Scientist: Which surface of the target, a SUI1 domain-containing protein from Marinimicrobia bacterium, does this antibody Fv cover?

Target: MEEIPNREQNLRIHLDRKVGGKVLTVIRGYRGTSERLKELGKYLRSSCSTGGSVKNNEILIQGNFREKVRDLLQTKGYQAKLSGG

Starting design: VH: EVQLQESGPSLVKPSQTLSLTCSVTGDSIAYGNWSWIRKFPGNKLEYMGYISYDGGAKYHPSLKSRISITRDTSKNQYYLQLNSVTTEDTATYYCARLPSSYWGQGTSVTVSS VL: DIVLTQSPATLSVTPGDSVSLSCRASQSVEHHLHWYQQKSHESPRLLIKYARLLASGIPSRFSGSGSGTDFTLSINSVETEDFGMYFCQQDYNSPSTFGGGTKLEIK

Folding the sequences together gives this model.
């Protein structure tokens, strides 16, 4: 099964600090099609007014938007938790 | 925890430029979007604009001709400049990260001769 | 600009009453509608984010509902500390806008 209902996804939201002082918000754990993941990535980038990409079944959002991303995902019906700390 | 604090003059004369500073602690302003909001007498709130994580700013269209929002990431501060003020700009000014409860305490600015 | 119309302008209640505050958007904001409380001499406090998500530290007597254009903030059994101003805010379309507010006051 390539797609599951949003409520059955268990997404994890990480903050990655990169060389050069850049920070990424990374969404992991998606189960489904690459097309649907890219659509979700576009929604999150647009809602955060920032750039990003989808790579290796992960959504990458430029900046520290962990809390905002969690809220946006929950509004779409996903189970989403902040990881790390 | 993120904390914001506004600073600047409490009185500005008409036609002058209002300049305010927001000092941020607990997070880097380079990593998010940071807003200015004002509250007029009569409890009306206006979203003025924000500065984004990459230093670009977006403004309310009604203010675009006279507003500037800038930042200094080395000081972890961002700034409001509002040119050509009138008495209608009298308000309490807040810096904030929205949507959240991370708002400064607000600074009251009166525009008066 | 998306206009948010809050009603009523003033709501007078006795502690213990349950109340609903309305926010109507001039066009759809989907779920991008947030509710704030502001008491005298304080900064706004986030109550509800994204129409229905309770903000951290907010009592469960507060709840939000709605989507699209019609939104409701409900307070089940109003307590004395709940009196003050309530504002809705949308950040779906630029520019972000606030409603005109509802004053919740003691009867």
């Amino acid at each position: 099964m390539e797609e599951i209902p949003n409520r059955e996804q268990n997404l994890r939201i990480h903050l990655d600090r990169k060389v050069g002082g850049k920070v990424l918000t990374v969404i992991r754990g998606y189960r489904g099609t690459s097309e649907r993941l890219k659509e979700l990535g576009k929604y999150l980038r647009s809602s955060c007014s920032t750039g990003g990409s989808v790579k290796n079944n992960e959504i990458l959002i430029q900046g520290n938007f962990r809390e905002k991303v969690r809220d946006l995902l929950q509004t779409k019906g996903y189970q989403a938790k902040l990881s790390g700390g | 925890e993120v904390q914001l604090q506004e600073s600047g003059p409490s009185l500005v004369k008409p036609s002058q430029t209002l300049s305010l500073t927001c000092s941020v602690t607990g997070d880097s302003i380079a990593y998010g979007n940071w807003s200015w909001i004002r509250k007029f007498p009569g409890n009306k709130l206006e979203y003025m604009g924000y500065i984004s994580y990459d230093g670009g700013a977006k403004y309310h269209p009604s203010l675009k001709s006279r507003i500037s929002i800038t930042r200094d990431t080395s000081k972890n501060q961002y700034y409001l400049q509002l040119n050509s003020v009138t008495t209608e700009d009298t308000a309490t000014y807040y810096c904030a990260r929205l949507p959240s409860s991370y708002w400064g305490q607000g600074t009251s600015v009166t525009v008066s001769s | 600009d998306i206009v948010l119309t809050q009603s009523p302008a003033t709501l007078s209640v006795t502690p213990g009453d349950s109340v609903s505050l309305s926010c109507r958007a001039s066009q759809s904001v989907e779920h991008h509608l947030h509710w704030y409380q502001q008491k005298s001499h304080e900064s706004p406090r986030l109550l509800i984010k994204y129409a229905r998500l309770l903000a951290s530290g907010i009592p469960s007597r507060f709840s939000g509902s709605g989507s699209g254009t019609d939104f409701t903030l409900s307070i089940n059994s109003v307590e004395t500390e709940d009196f003050g101003m309530y504002f809705c805010q949308q950040d779906y379309n630029s520019p972000s806008t606030f409603g005109g507010g509802t004053k919740l006051e003691i009867k």

Colleague: The heavy-chain loops cover target strands and loops around G21, C48 and N64, while the light-chain loops meet the target helices carrying Y43 and D71. Numbering is sequential along each chain. All structures and binding effects here are computed, not measured.

Scientist: Each design is compared with the best so far, the parent. What about light-chain H31V, in CDR-L1?

Colleague: The histidine packs against target T75. The edit is expected to reduce affinity. The variant has no reliable pose, so the cause is unclear.

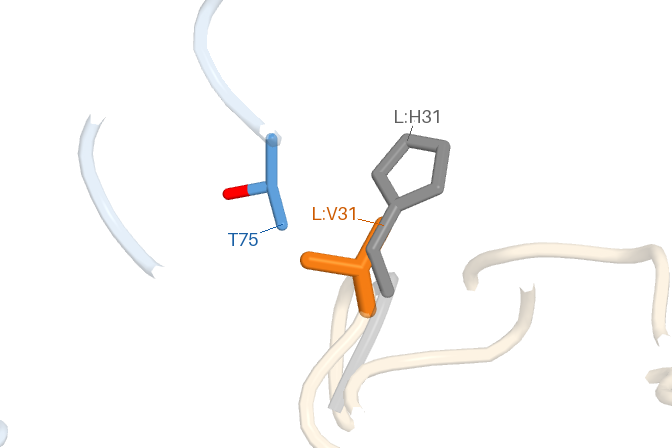
Light-chain H31V beside target T75, with the old side chain gray, the new one orange and target residues blue. These views use one predicted model apiece and draw its polar contacts as dashes; only those that persist from model to model count as bonds in the text.

Scientist: And light-chain L53K, in CDR-L2?

Colleague: The leucine rests on target D71. Lysine is predicted to weaken binding greatly. Its placement is uncertain, but a nearby aspartate evidently does not guarantee that a positive charge helps.

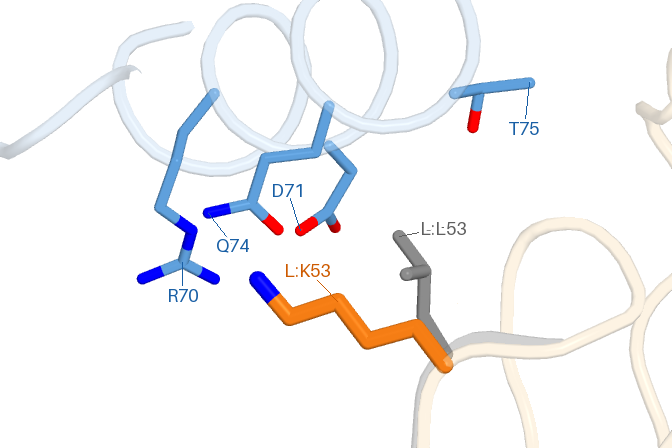
Light-chain L53K, laid onto the parent's pose, with target R70, D71, Q74 and T75.

Scientist: Does light-chain L53R, replacing that same leucine against target D71, differ?

Colleague: It too is far inferior by the score, with no dependable pose. Both long cations may sacrifice compact nonpolar packing, or be repelled by target R70.

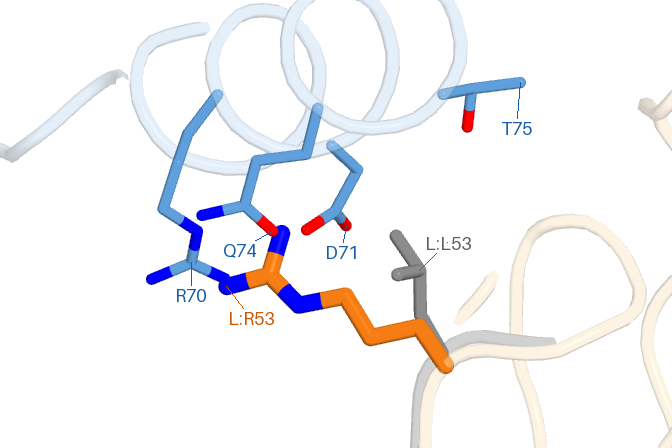
Light-chain L53R, laid onto the parent's pose, with target R70, D71, Q74 and T75.

Scientist: What happens with light-chain H32Q?

Colleague: The histidine both hydrogen-bonds to target Y43 and packs on it. Glutamine is predicted to destabilize the complex severely. The pose is unresolved; perhaps a flexible amide cannot replace a ring that does both jobs.

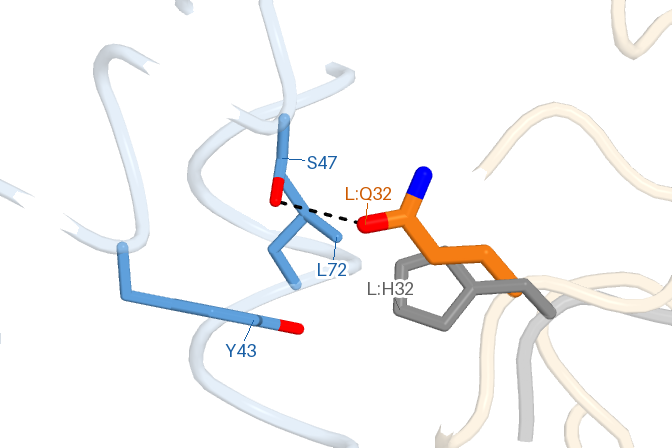
Light-chain H32Q with target Y43, S47 and L72.

Scientist: How about heavy-chain Y31W, in CDR-H1?

Colleague: The tyrosine packs on target V23 and hydrogen-bonds to the backbone of target G21, while its own backbone bonds to that of target N64. The edit is expected to enhance affinity. Tryptophan keeps all this and adds packing on N64, probably through its broader ring. This design becomes the parent.

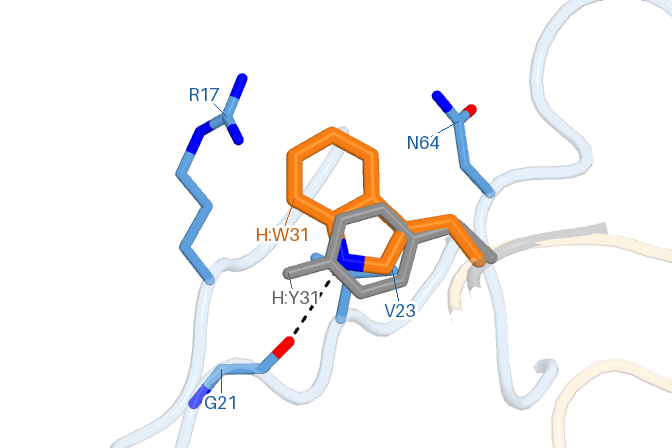
Heavy-chain Y31W with target R17, G21, V23 and N64.

Scientist: And next door, heavy-chain G32N?

Colleague: The glycine only grazes target F65. Asparagine is predicted to strengthen binding greatly and is carried forward. It packs on F65 and hydrogen-bonds to the backbone of target N64, apparently filling unused space with a well-placed amide. Heavy-chain Y50 also gains packing on target S49.

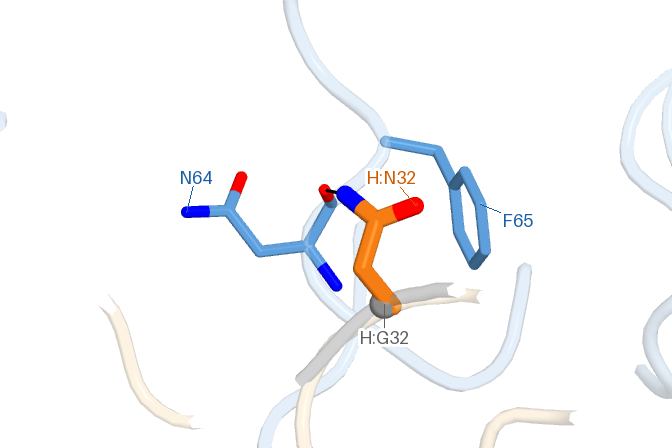
Heavy-chain G32N with target N64 and F65.

Scientist: What of light-chain Y50A with R52S?

Colleague: The tyrosine lies against target D71 and L72; the arginine brushes target Q74 and T75. The pair is inferior by the score. Alanine just reaches T75, serine has no lasting contact, and heavy-chain Y50 leaves target S49, though light-chain D91 gains a salt bridge to target K68. Lost aromatic packing is a plausible cause, but neither edit is isolated.

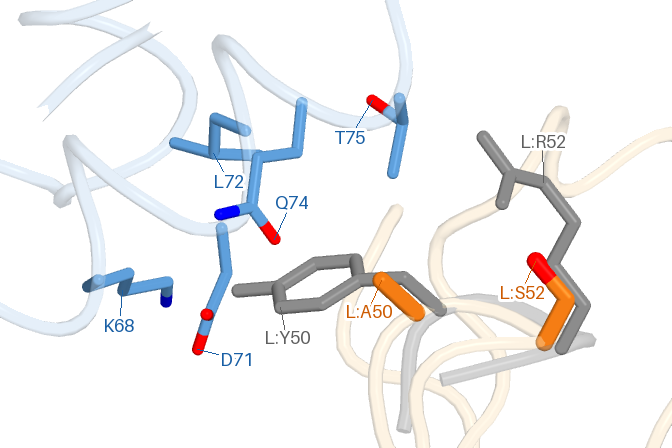
Light-chain Y50A and R52S with target K68, D71, L72, Q74 and T75.

Scientist: Suppose light-chain H31V comes with light-chain S96Y, in CDR-L3?

Colleague: The histidine packs on target T75, and the serine has no steady contact. Together the edits are predicted to stabilize the complex, and both enter the parent. Valine keeps the T75 packing, and tyrosine reaches a hydrogen bond with target S49. H31V alone was unfavorable in the starting design, so context may matter, but neither edit can take sole credit.

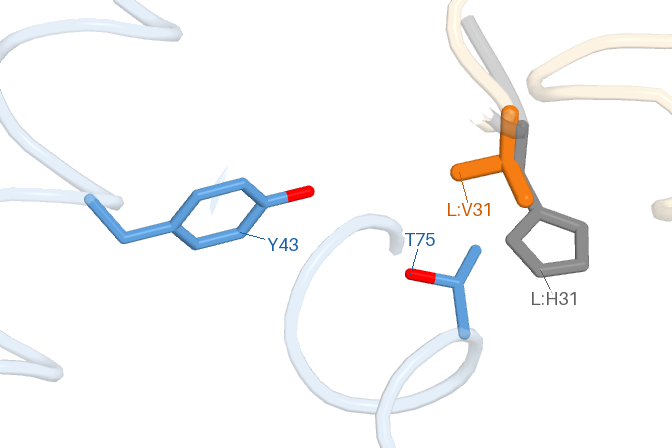
Light-chain H31V with target Y43 and T75.

Scientist: What about heavy-chain N32R with light-chain E30K?

Colleague: The asparagine holds target N64 and F65; the glutamate skims target Y43. This design is expected to reduce affinity sharply. Arginine packs on N64 and forms a salt bridge with target E67, but loses the backbone bond and F65 packing, while lysine makes no steady contact. Heavy-chain W31 repacks, and heavy-chain N33 and light-chain H32 lose their hydrogen bonds. One salt bridge seemingly cannot repay that disruption, whichever edit causes it.

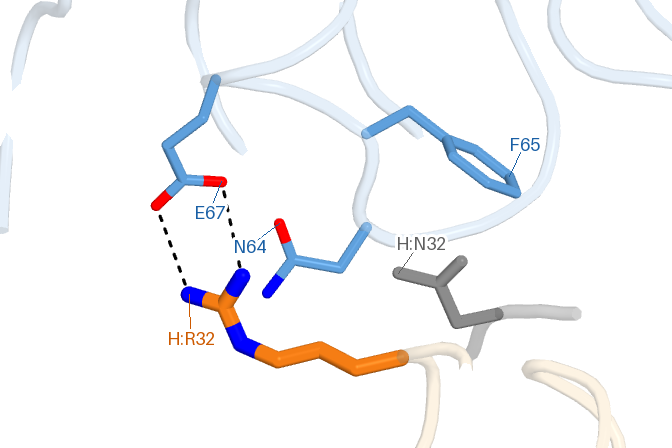
Heavy-chain N32R with target N64, F65 and E67.

Scientist: And heavy-chain Y53H, in CDR-H2?

Colleague: In this parent, the tyrosine packs on target Q62. Predicted binding is about unchanged, so tyrosine stays. Histidine keeps the packing and adds a hydrogen bond to target T50, which may merely replace a bond to water.

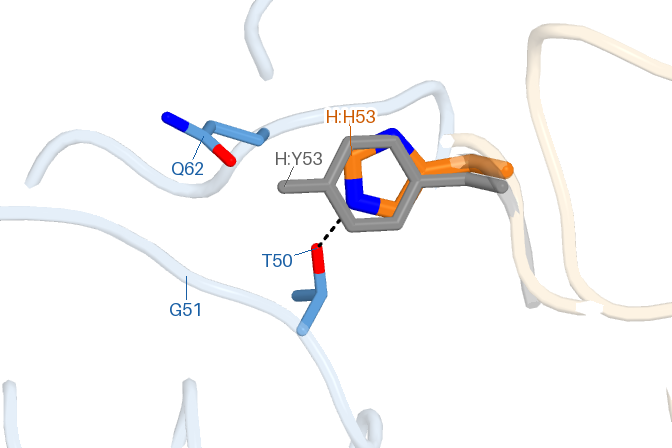
Heavy-chain Y53H with target T50, G51 and Q62.

Scientist: How does heavy-chain L98I, in CDR-H3, fare?

Colleague: The leucine scarcely meets target K68. The design is level with the parent by the score and is not kept. Isoleucine is equally peripheral, which probably explains the indifference.

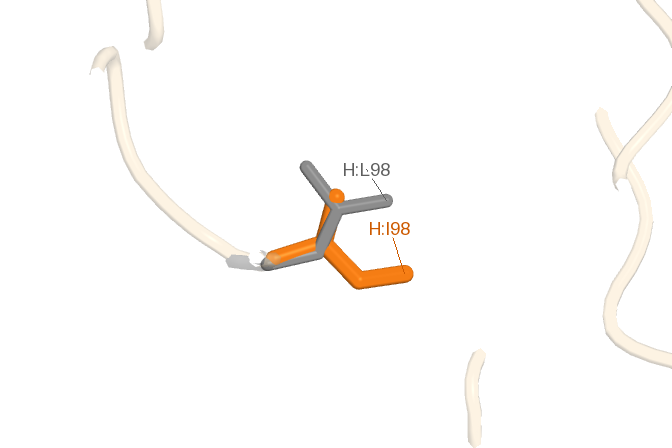
Heavy-chain L98I, with no target residue close enough to draw.

Scientist: What does heavy-chain N33M do?

Colleague: The asparagine hydrogen-bonds to the backbone of target C48 and packs on target F65. Methionine is predicted to weaken binding. It only brushes target S49, F65 and K68, and its side chain cannot donate that bond, a likely reason.

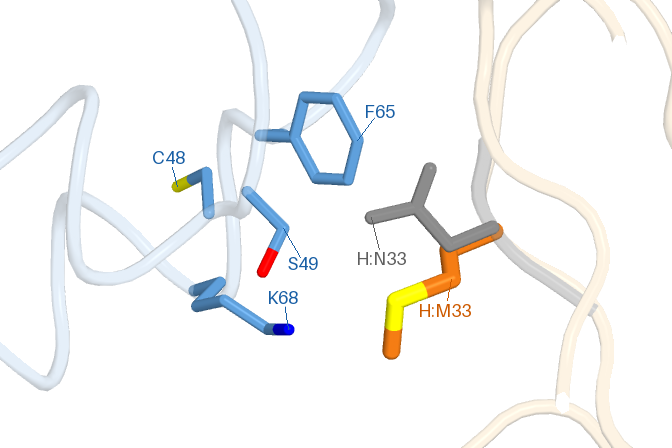
Heavy-chain N33M with target C48, S49, F65 and K68.

Scientist: And light-chain Y96L?

Colleague: The tyrosine hydrogen-bonds to target S49. Expected affinity hardly moves, and the parent stands. Leucine has no steady target contact, but heavy-chain N33 gains a bond to the S49 backbone. That may compensate, or the tyrosine's bond may be worth little.

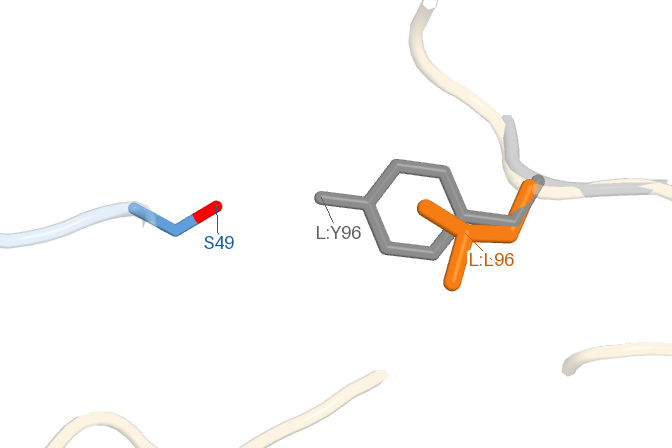
Light-chain Y96L with target S49.

Scientist: What about light-chain K49M with R52Y?

Colleague: The framework lysine packs on target D71 and forms a salt bridge with it, despite lying near positive target R70. The arginine grazes target T75. The pair is predicted to destabilize the complex greatly. Methionine keeps only the packing, and tyrosine just skims target Q74 and T75. Losing the salt bridge is the likelier cause, though R52Y may contribute.

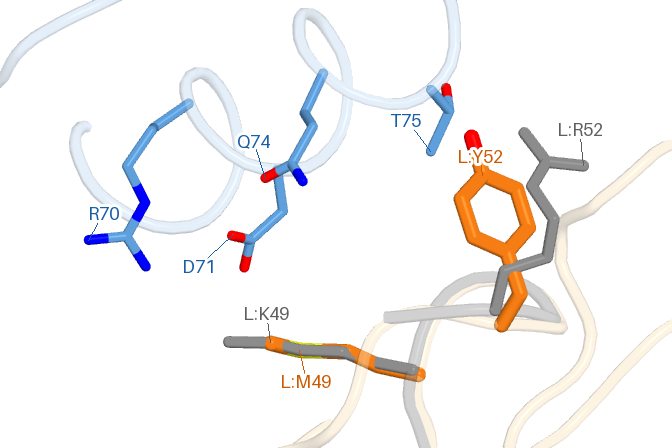
Light-chain K49M and R52Y with target R70, D71, Q74 and T75.

Scientist: And heavy-chain N32E alone?

Colleague: The asparagine bonds to the backbone of target N64 and packs on target F65. Glutamate is far inferior by the score. It hardly reaches N64, and heavy-chain W31, heavy-chain N33 and light-chain H32 all lose hydrogen bonds, despite new contacts from W31 and heavy-chain Y53. Like arginine, it is longer and charged, suggesting this spot needs a short, neutral amide.

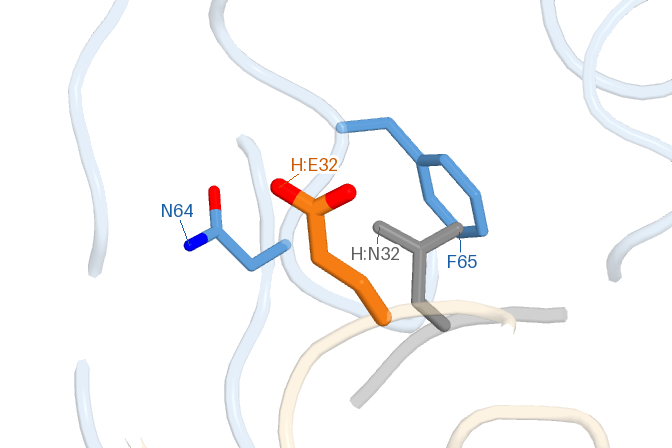
Heavy-chain N32E with target N64 and F65.

Scientist: What follows from heavy-chain R97G, in CDR-H3?

Colleague: In this parent, the arginine only lightly touches target E67. Glycine is expected to reduce affinity. It has no steady contact, heavy-chain N32 loses its bond to target N64, and light-chain L53 leaves target T75. The arginine may support the loop's shape, which flexible glycine would loosen.

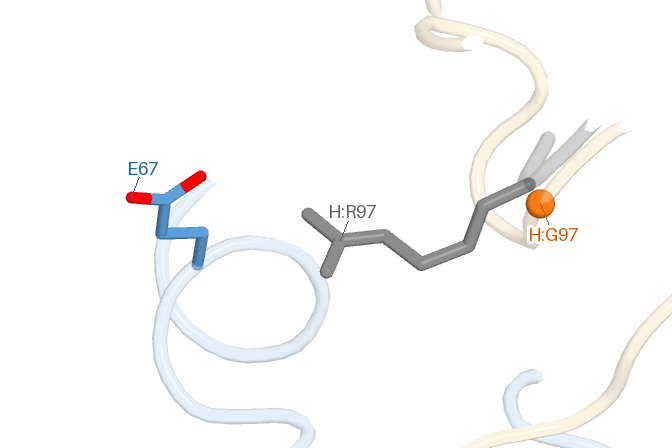
Heavy-chain R97G with target E67.

Scientist: And heavy-chain N33L, replacing the asparagine that holds target C48 and F65?

Colleague: Binding is predicted to weaken. Leucine makes only glancing contact with target C48, S49 and F65. It resembles asparagine in shape, so, as with methionine, the missing hydrogen bond is the probable cost.

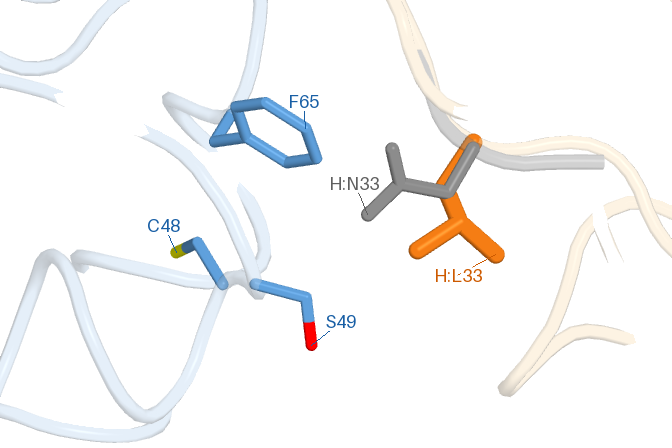
Heavy-chain N33L with target C48, S49 and F65.

Scientist: Which design is best overall?

Colleague: The one carrying heavy-chain Y31W and G32N with light-chain H31V and S96Y. It is far superior to the start by the score, and its interface is predicted with confidence.

Final design: VH: EVQLQESGPSLVKPSQTLSLTCSVTGDSIAWNNWSWIRKFPGNKLEYMGYISYDGGAKYHPSLKSRISITRDTSKNQYYLQLNSVTTEDTATYYCARLPSSYWGQGTSVTVSS VL: DIVLTQSPATLSVTPGDSVSLSCRASQSVEVHLHWYQQKSHESPRLLIKYARLLASGIPSRFSGSGSGTDFTLSINSVETEDFGMYFCQQDYNSPYTFGGGTKLEIK

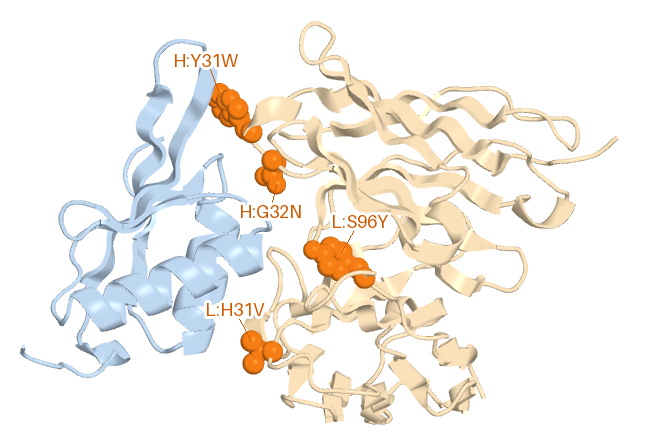
The whole final complex, with the target pale blue, the binder pale orange and side chains that differ from the start as orange spheres.

Scientist: So what does this target want from a binder?

Colleague: The predictions favor a broad aromatic at heavy-chain 31, against target R17, V23 and N64 and bonding to the G21 backbone. They favor short amides at heavy-chain 32 and 33, which bond to the target backbone at N64 and C48 while packing on F65. Heavy-chain R97 seems to give indirect support.

Along the target helices, they favor light-chain H32 against target Y43 and nonpolar light-chain L53 against target D71, Q74 and T75. Paired edits also suggest keeping a positive charge at light-chain 49 for target D71 and an aromatic at light-chain 50. Light-chain V31 is supported only alongside a larger residue at 96, where tyrosine and leucine do equally well. Heavy-chain 53 and 98 tolerate the conservative swaps tried.

The predictions argue against long charged side chains at heavy-chain 32, positive ones at light-chain 53 and nonpolar ones at heavy-chain 33, and against trading backbone hydrogen bonds and close packing for a new salt bridge.